# Fitting a minibinder to Copper resistance protein B

The surface of Copper resistance protein B covered by this binder is built from strands and their neighbouring loops, with hydrophobic side chains lying among acidic and basic ones. The binder is a helical protein of 69 residues.

Target sequence: MHITKQVCKMKRYTQLLAIGGMVSSLSGIAYAHEGHDAMMQMEMPAQQHMPVAAASPMDHSPHQRQTTVQQPSETEHGQHDHTREHGGQIYQSTQLDTAWLLDEDDKGTVKSKLKTWVGSDENKLFINADYAKAESEKSEQRIAALYSRNISDFWDVQAGVNYRYNAEHQVDKEQFEGVVGVHGMAQYFFETDAHLYAGQDQQWRFVLETERDFLLTQKLIMQPYLEMEWVLRDQSKYAAKTGLADAELGIKTRYEIVKNRVMPFIDVAYGYNKGRKATDWQEATDSKTGWIYGAGLTLKF

Starting binder: MTDFEFYIQLVEKMLEMMPDKRPPSPRMKRILAEYIDQEREEARRLFPDVSEEDIAREFERLKRKFVDQ

Predicted complex (target, then binder):
């Protein structure tokens, strides 16, 4: 009884401090985005010369690719050469989240999110794919491929392309966008992504995503998250309203069934959508807010 | 088990989860060191009744285990 009460009190204080840190970190980023200062933050880390030296061409040697069939670098890894070989190793990470979600009107949506990357500390390729299918609606899909270059201990700059597909549209179901941005850890170790998208028909959007894991127990992981999308300009047939177009603030709580591999979760969030403009191809919609909740499964490889 | 001991177990678990591969890269080791320093500072706020000596002992142990290797 006493140990349980003390642990609950400590977890509550830790959660309060983490929530405060999340708000403080995001307030600074949101202000910078409104003034376009986010680009200044990206340039400042990129002006450091250490990434150039750390990105030695030796890590990209074609000879390593020719010898990879039967010769893993594991033998070299065990030789206590902890400076050069550790920094040149190829890593990968893949995570798939799938969720069944309900809104306040009991309307269901299935969402799947795949995030994968491969590369070294200095250079990575990210592939991110999203799928959504709501009841009585056709599916939406997004696939991004991003080159990620390390510029500091906590930050990468990223550039690449994004593909969007919306089966509900009569025309222009496919859209292609260029992407630039940053990926890294903000204050209090919030994993943060900030990306500017430039698309066809003068579509310009800025997307901010941030999240962090907090352990409630050794198997129970609470992940507060915030996603925000601003539409800066949109002259497409299916234009969104400008300004803050979409926002979601939520918490995913995961349970480790298989350590760091299989984790069912619940998700509770509060969402905002500004709605879309009237055009010749769509009717305008009103803004909507509400609770979104459900359950899902996280798989990591 | 004390609340402080439980907190240290959670910090240790997070340190095990943060690297994508083992052993951690030099960059990851610097990130882990910064995390340890931040959690040490938080421990002082969360556990005012725990001596600075006990806090230092645990966080130096974590630094040796996850950073100094």
């Amino acid at each position: 009884m006493h140990i349980t009460k003390q642990v609950c009190k400590m977890k509550r204080y830790t959660q309060l401090l983490a929530i405060g840190g999340m708000v403080s970190s995001l307030s600074g980023i949101a202000y910078a985005h409104e003034g376009h200062d986010a680009m200044m933050q990206m340039e400042m880390p990129a002006q450091q010369h250490m990434p150039v030296a750390a990105a030695s061409p030796m890590d990209h040697s074609p000879h390593q690719r020719q010898t990879t069939v039967q010769q893993p670098s594991e033998t070299e890894h065990g030789q206590h050469d902890h400076t050069r070989e550790h920094g040149g190793q190829i890593y990968q990470s893949t995570q798939l989240d799938t969720a069944w979600l309900l809104d306040e009107d009991d309307k269901g949506t299935v969402k799947s999110k795949l995030k994968t990357w491969v590369g070294s500390d200095e250079n990575k390729l990210f592939i991110n794919a999203d799928y959504a299918k709501a009841e009585s609606e056709k599916s939406e899909q997004r696939i991004a491929a991003l080159y990620s270059r390390n510029i500091s201990d906590f930050w990468d700059v990223q550039a690449g392309v994004n593909y969007r597909y919306n089966a509900e549209h009569q025309v222009d179901k496919e859209q292609f966008e260029g992407v630039v941005g940053v990926h890294g850890m903000a204050q209090y170790f919030f994993e943060t992504d900030a990306h500017l998208y430039a698309g066809q028909d003068q579509q310009w959007r800025f997307v901010l995503e941030t999240e962090r894991d907090f352990l409630l127990t050794q198997k129970l992981i609470m992940q507060p998250y915030l996603e925000m999308e601003w539409v800066l300009r949109d002259q497409s047939k299916y234009a969104a309203k400008t300004g803050l177009a979409d926002a979601e603030l939520g918490i995913k709580t995961r349970y480790e069934i298989v350590k760091n591999r299989v984790m069912p979760f619940i998700d509770v969030a509060y969402g905002y959508n500004k709605g879309r403009k009237a055009t010749d191809w769509q009717e305008a919609t009103d803004s909507k807010t509400g609770w979104i909740y459900g359950a899902g499964l996280t798989l990591k490889f | 088990m004390t609340d402080f001991e439980f907190y240290i177990q959670l910090v240790e678990k997070m340190l095990e989860m943060m690297p994508d591969k083992r052993p951690p890269s030099p960059r990851m080791k610097r990130i882990l060191a910064e995390y340890i320093d931040q959690e040490r500072e938080e421990a002082r706020r969360l556990f005012p009744d725990v001596s600075e000596e006990d806090i230092a002992r645990e966080f130096e142990r974590l630094k040796r285990k996850f950073v100094d290797q």

Every structure and binding outcome here comes from computation, and none is measured. Each design modifies the incumbent, the best binder so far. Residues belong to the binder unless marked as the target's.

## The first two helices and their connecting loop

Applied to the starting binder, p.Gln9Phe with p.Pro23Ile is predicted to be strongly detrimental to binding. Beforehand, Gln9 in helix 1 grazes target Gln218, and Pro23 in the loop grazes target Tyr91. The variant has no reliable bound model, so contacts cannot explain the loss.

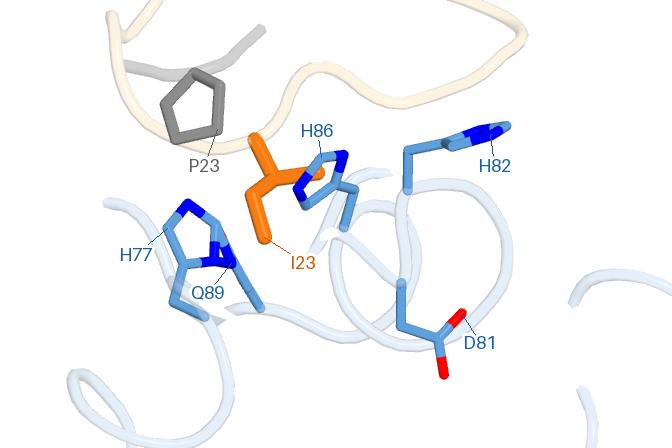
The variant with p.Pro23Ile is overlaid on the earlier pose, with the old side chain gray, the new one orange, and target residues including His82, His86 and Gln89 blue. Only one of the repeated predictions is pictured each time, with dashes for its possible hydrogen bonds; the discussion ignores those that don't recur across predictions.

For p.Pro23Leu with p.Tyr35Trp, predicted binding is lower. In a different pose, Leu23 rests against target Tyr91 and Trp117, but Trp35 in helix 2 only skims target Phe189, where tyrosine packs. The larger ring may fit poorly, or the loop may miss proline's rigidity.

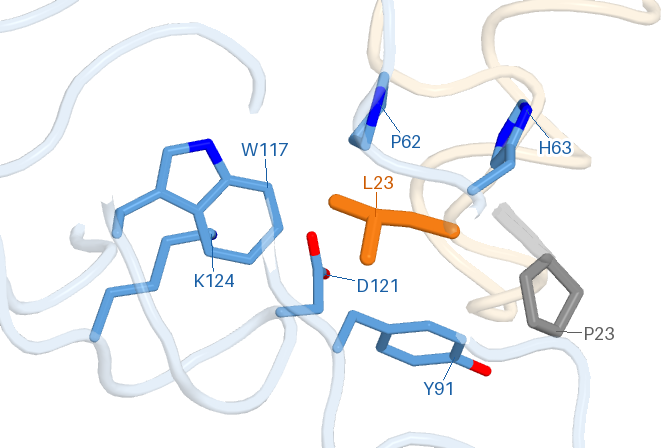
The substitution p.Pro23Leu appears in the new pose with target Tyr91 and Trp117.

The computed verdict on p.Asp3Leu, p.Ser25Val, p.Leu46Ala and p.Phe47Tyr is greatly reduced binding. In the incumbent, Asp3 meets target Gln6, Leu46 meets target Tyr13, and Phe47 has no consistent partner. Valine lacks the hydroxyl of Ser25, which hydrogen-bonds to target Asp121. That may matter, but no dependable pose emerges to check it.

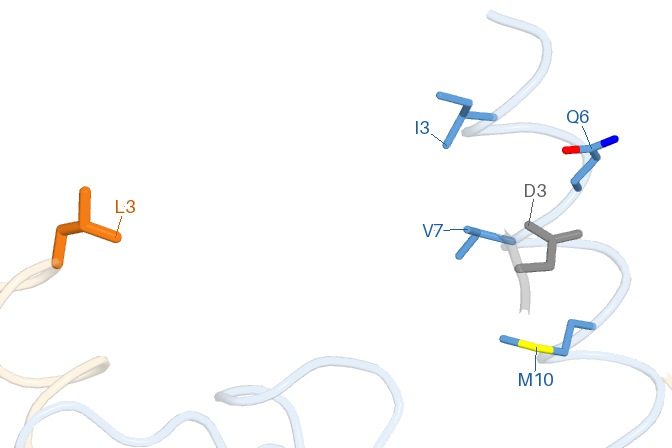
Overlaid on the earlier pose, p.Asp3Leu appears with target Gln6 and Met10.

Together, p.Pro19Val and p.Lys21Gly are predicted to be strongly beneficial, and this design becomes the incumbent. Neither new residue holds a target contact, and Lys21's packing against target Tyr91 disappears. As the binder shifts, however, Asp20 gains a hydrogen bond to target Asn260 and a salt bridge to target Arg261, while the Pro23 backbone bonds to target Tyr91. Some packing by Phe6, Met18 and Asp20 is lost. A more flexible loop may permit this exchange, though neither substitution can be credited alone.

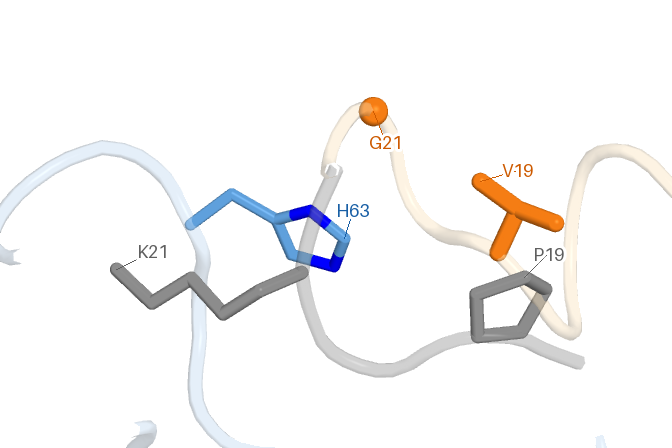
The new pose shows p.Lys21Gly and p.Pro19Val with target His63.

## Helix 2 and the target's acidic and aromatic patches

For p.Phe6Tyr with p.Arg27Gly, modelled binding is much lower. Position 6 makes only glancing contacts with either ring. Arg27, early in helix 2, forms a salt bridge with target Asp156, hydrogen-bonds to the backbone of target Asp121 and Asp153, and lies against target Asn150. Glycine merely brushes target Asp153, so losing that network is a plausible cause.

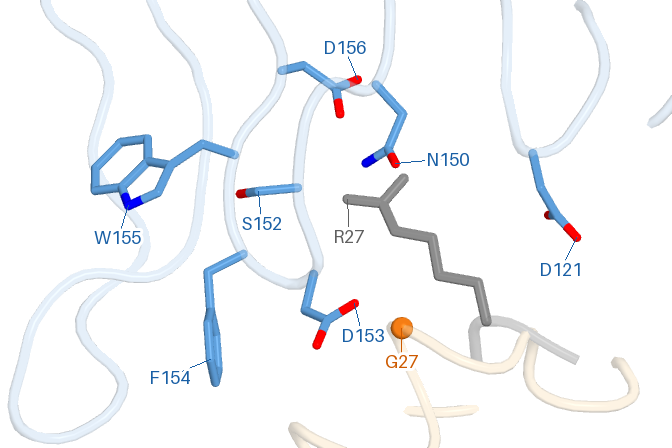
The substitution p.Arg27Gly is shown with target Asp121, Asn150, Asp153 and Asp156.

The predicted verdict on p.Leu10Lys, p.Asp20Leu, p.Arg27Pro and p.Glu42Lys is sharply reduced binding. The variant cannot be placed reliably. Glu42 has no contact to lose, but the other changes remove two salt-bridging side chains and put a charge where Leu10 nestles against target Thr217 and Gln218. Any of these could contribute.

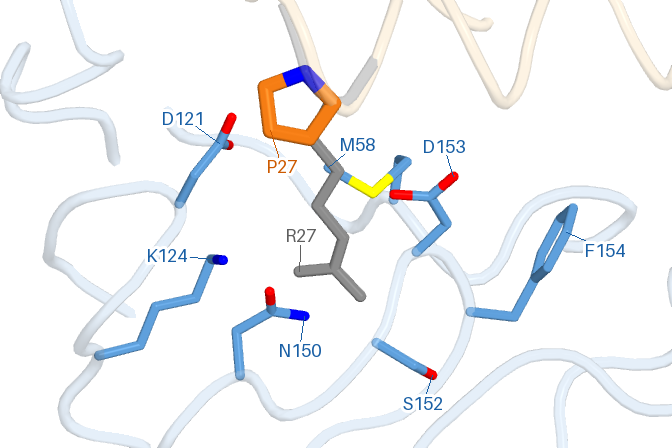
Overlaid on the earlier pose, p.Arg27Pro appears with target Asp121, Asn150 and Asp153.

Combining p.Asp3Ala, p.Arg22Gln, p.Tyr35Phe and p.Glu42Asp is predicted to be detrimental. Positions 3 and 42 remain without partners, and Phe35 keeps the packing against target Phe189 while adding target Ala54. Gln22 only grazes target Tyr91, against which arginine rests, so a looser loop contact may be involved.

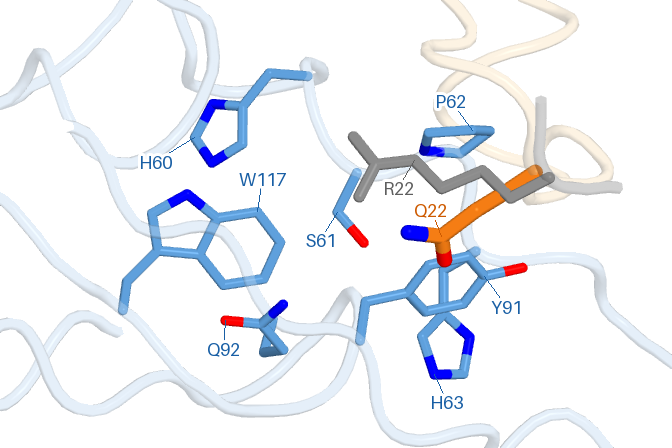
The substitution p.Arg22Gln is shown with target Pro62, Tyr91 and Gln92.

For p.Gln9Ala with p.Tyr35Val, expected binding is much lower. Position 9 keeps its faint contact with target Gln218, but Val35 scarcely reaches target Phe189, and the binder sits differently. Valine is short and a poorer helix former, so it probably substitutes badly for an aromatic ring here.

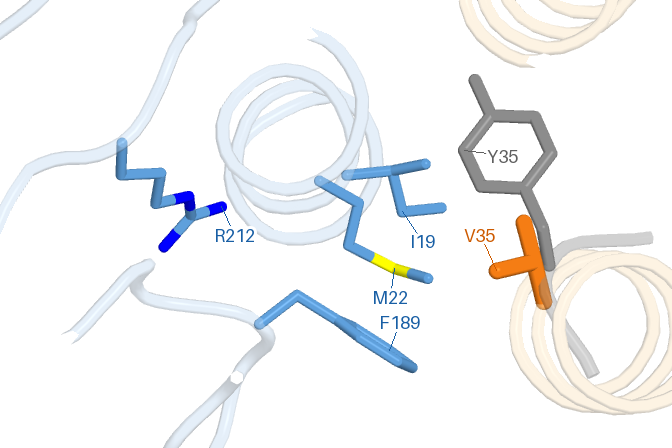
The substitution p.Tyr35Val is shown with target Phe189 and Arg212.

The computed verdict on p.Phe6Ser, p.Pro26Gly, p.Arg27Met and p.Tyr35Phe is greatly reduced binding. No trustworthy pose results. Methionine is long but cannot reproduce Arg27's salt bridge or side-chain hydrogen bonds, and glycine may loosen the start of helix 2. These possibilities cannot be separated from the changes at positions 6 and 35.

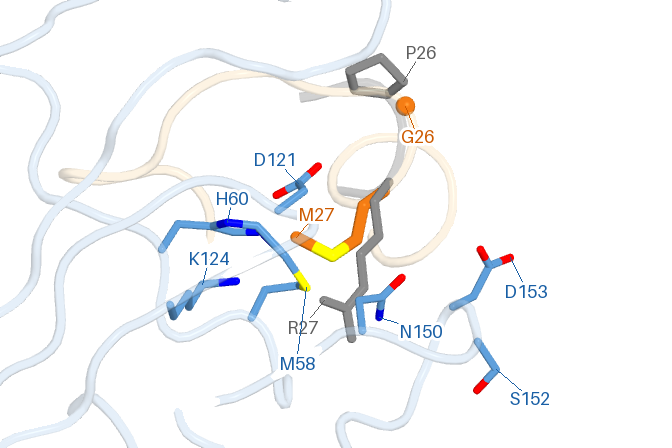
Overlaid on the earlier pose, p.Arg27Met and p.Pro26Gly appear with target Asp121 and Asp153.

## The loop and its charged surroundings

Applied together, p.Gly21Lys, p.Arg22His, p.Glu39Lys and p.Ala56Leu are predicted to be roughly neutral, and the incumbent stays. Lys21 gains packing against target Gln92 and Phe301 and bonds to the latter's backbone, while His22 retains contact with target Tyr91. Position 39, however, trades a salt bridge with target Arg212 for a nearby like charge. Leu56 stays uninvolved, and the gains and losses may cancel.

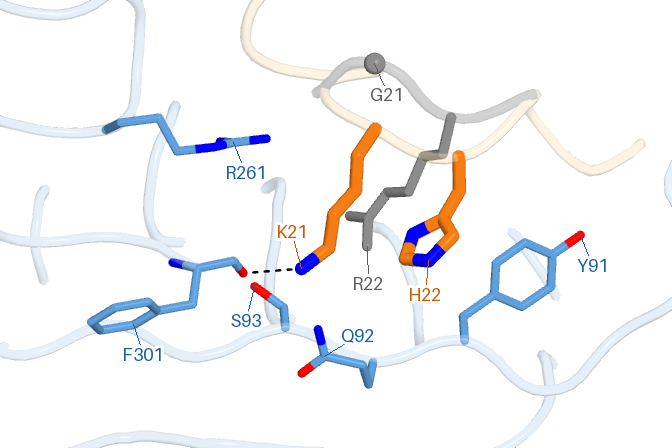
The new pose shows p.Arg22His and p.Gly21Lys with target Tyr91, Gln92 and Phe301.

For p.Asp3Arg, p.Val19Pro, p.Arg30Lys and p.Glu42Gln, predicted binding is higher, and all four pass into the new incumbent. The pose changes, and the restored Pro19 leans on target Ala54, whereas valine has no partner. Lys30 preserves arginine's salt bridge to target Asp153, and positions 3 and 42 still lack lasting contacts. Which substitution supplies the gain is unresolved.

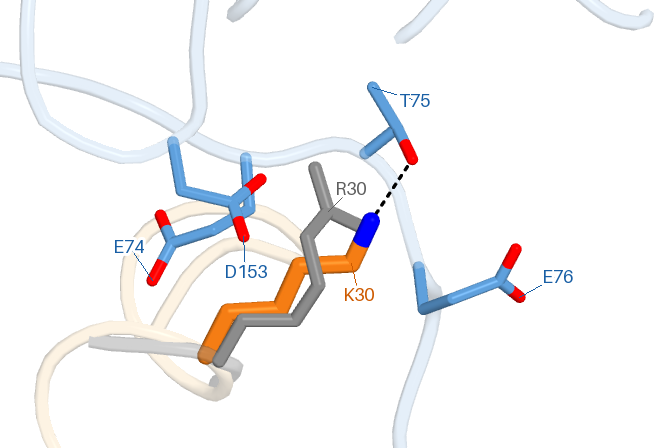
The new pose shows p.Arg30Lys with target Glu74, Glu76 and Asp153.

The modelled verdict on p.Phe6Gln, p.Pro19Ile, p.Arg27Val and p.Gln69His is sharply reduced binding. In a different pose, Gln6, Ile19 and His69 make no consistent contacts. Val27 keeps a hydrogen bond from its own backbone to target Asp121 but loses the links to target Asp153 and Asp156, suggesting that the backbone cannot stand in for arginine's side chain.

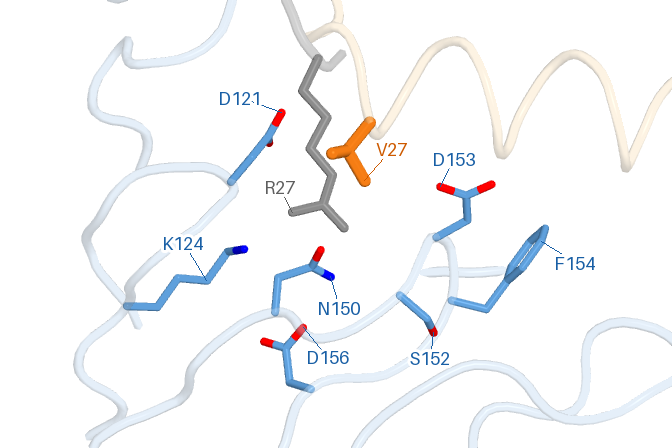
The substitution p.Arg27Val is shown with target Asp121, Asp153 and Asp156.

The pair p.Arg22Leu and p.Lys29Leu is predicted to be detrimental. Position 29 engages nothing in either form. Arg22 lies along target Ser56 and Pro57, whereas leucine only brushes target Tyr91 and Gln92. Removing a positive charge near target Arg261 apparently does not make up for the lost packing and shifted pose.

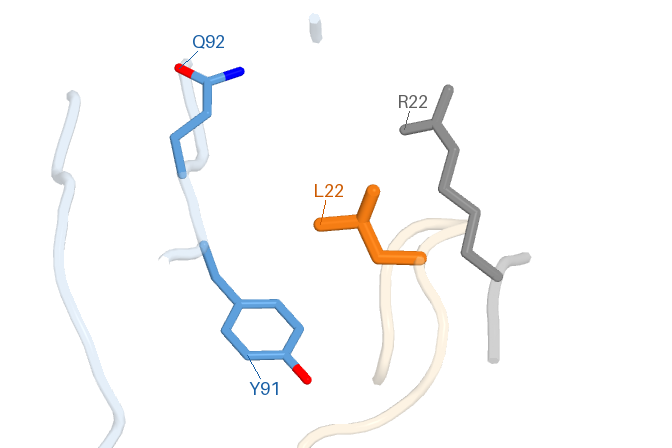
The new pose shows p.Arg22Leu with target Tyr91 and Gln92.

For p.Asp20Pro, p.Arg27Tyr, p.Lys29Glu and p.Arg45Asp, computed binding is much lower. The variant's placement is uncertain. Lys29 and Arg45 have no regular partners in the incumbent, but Asp20 pairs with target Lys300 and Arg27 with target Asp156. Neither proline nor tyrosine carries the charge for these salt bridges, which probably contributes.

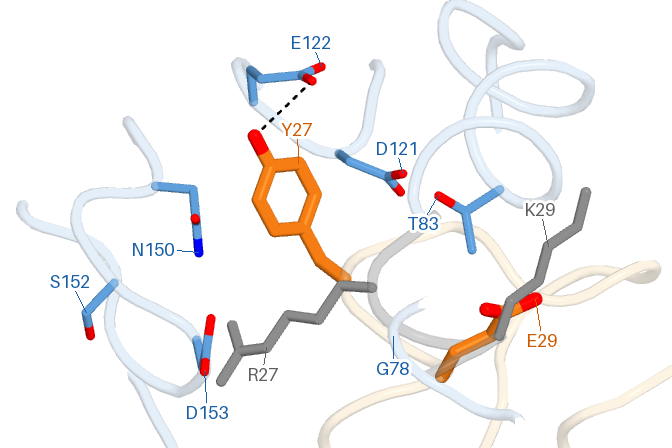
The substitutions p.Arg27Tyr and p.Lys29Glu are shown with target Asp121, Glu122 and Asp153.

The predicted verdict on p.Asp20Tyr with p.Gly21Tyr is reduced binding. In a new pose, Tyr20 meets target His49 and Ser93, while Tyr21 packs against target Tyr91 and hydrogen-bonds to target Asp121 and Lys124. These additions may not repay the loss of Asp20's bonds to target Arg261 and Lys300, or of glycine's flexibility.

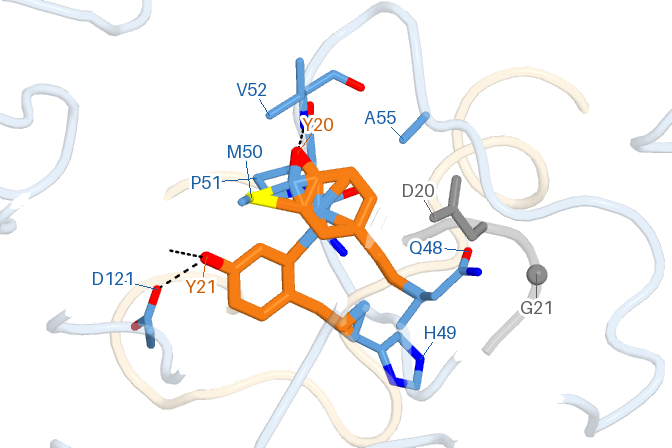
The new pose shows p.Asp20Tyr and p.Gly21Tyr with target His49, Met50 and Asp121.

Applied to the incumbent, p.Pro19Val, p.Pro24Tyr, p.Gln42Glu and p.Gln69Arg are predicted to weaken binding. Val19 gives up the contact with target Ala54, Tyr24 only skims target Tyr91, and positions 42 and 69 remain unengaged. Replacing two prolines may reshape the loop, consistent with the altered pose.

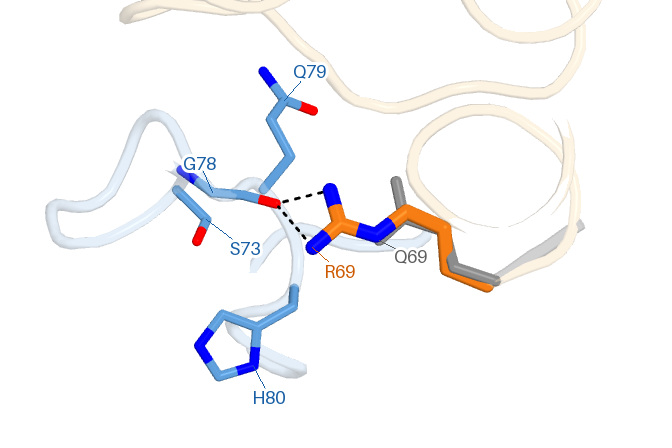
The new pose shows p.Gln69Arg with target Ser73, Gln79 and His80.

## The interface as a whole

The best design overall carries p.Asp3Arg, p.Lys21Gly, p.Arg30Lys and p.Glu42Gln relative to the start. It is predicted to bind far better, with a confidently modelled interface.

Final binder: MTRFEFYIQLVEKMLEMMPDGRPPSPRMKKILAEYIDQEREQARRLFPDVSEEDIAREFERLKRKFVDQ

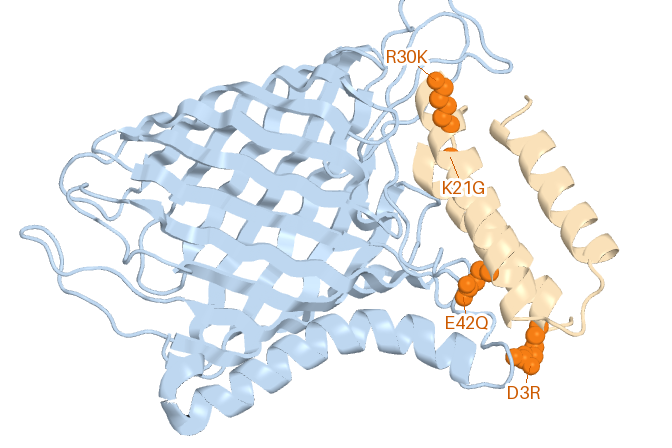
The whole complex shows the target in pale blue and the binder in pale orange, with side chains that differ from the start as orange spheres.

The predictions most consistently favor arginine at position 27, reaching target Asp121, Asp153 and Asp156. Every design replacing it fares far worse, although each also carries other substitutions. Nearby, the best model has Ser25 hydrogen-bonding to target Asp121, and either lysine or arginine at position 30 can pair with target Asp153.

In helix 1, the favored model sets hydrophobic Leu10, Met14 and Met17 around target Leu215, flanked by salt bridges from Lys13 to target Glu256 and from Glu16 to target Lys259. In helix 2, Ile31, Glu34, Tyr35 and Gln38 cover target Phe154 and Phe189. Support for most of these comes from modelled contacts alone, while position 35 appears to suit a tyrosine-sized ring.

Around the loop, the predictions favor the combination of Pro19, acidic Asp20, small Gly21 and long Arg22, with Pro23 and Pro24 retained. They argue against stripping charge from positions 20 and 27, greatly shrinking or enlarging residue 35, and adding bulky loop residues merely to create more contacts.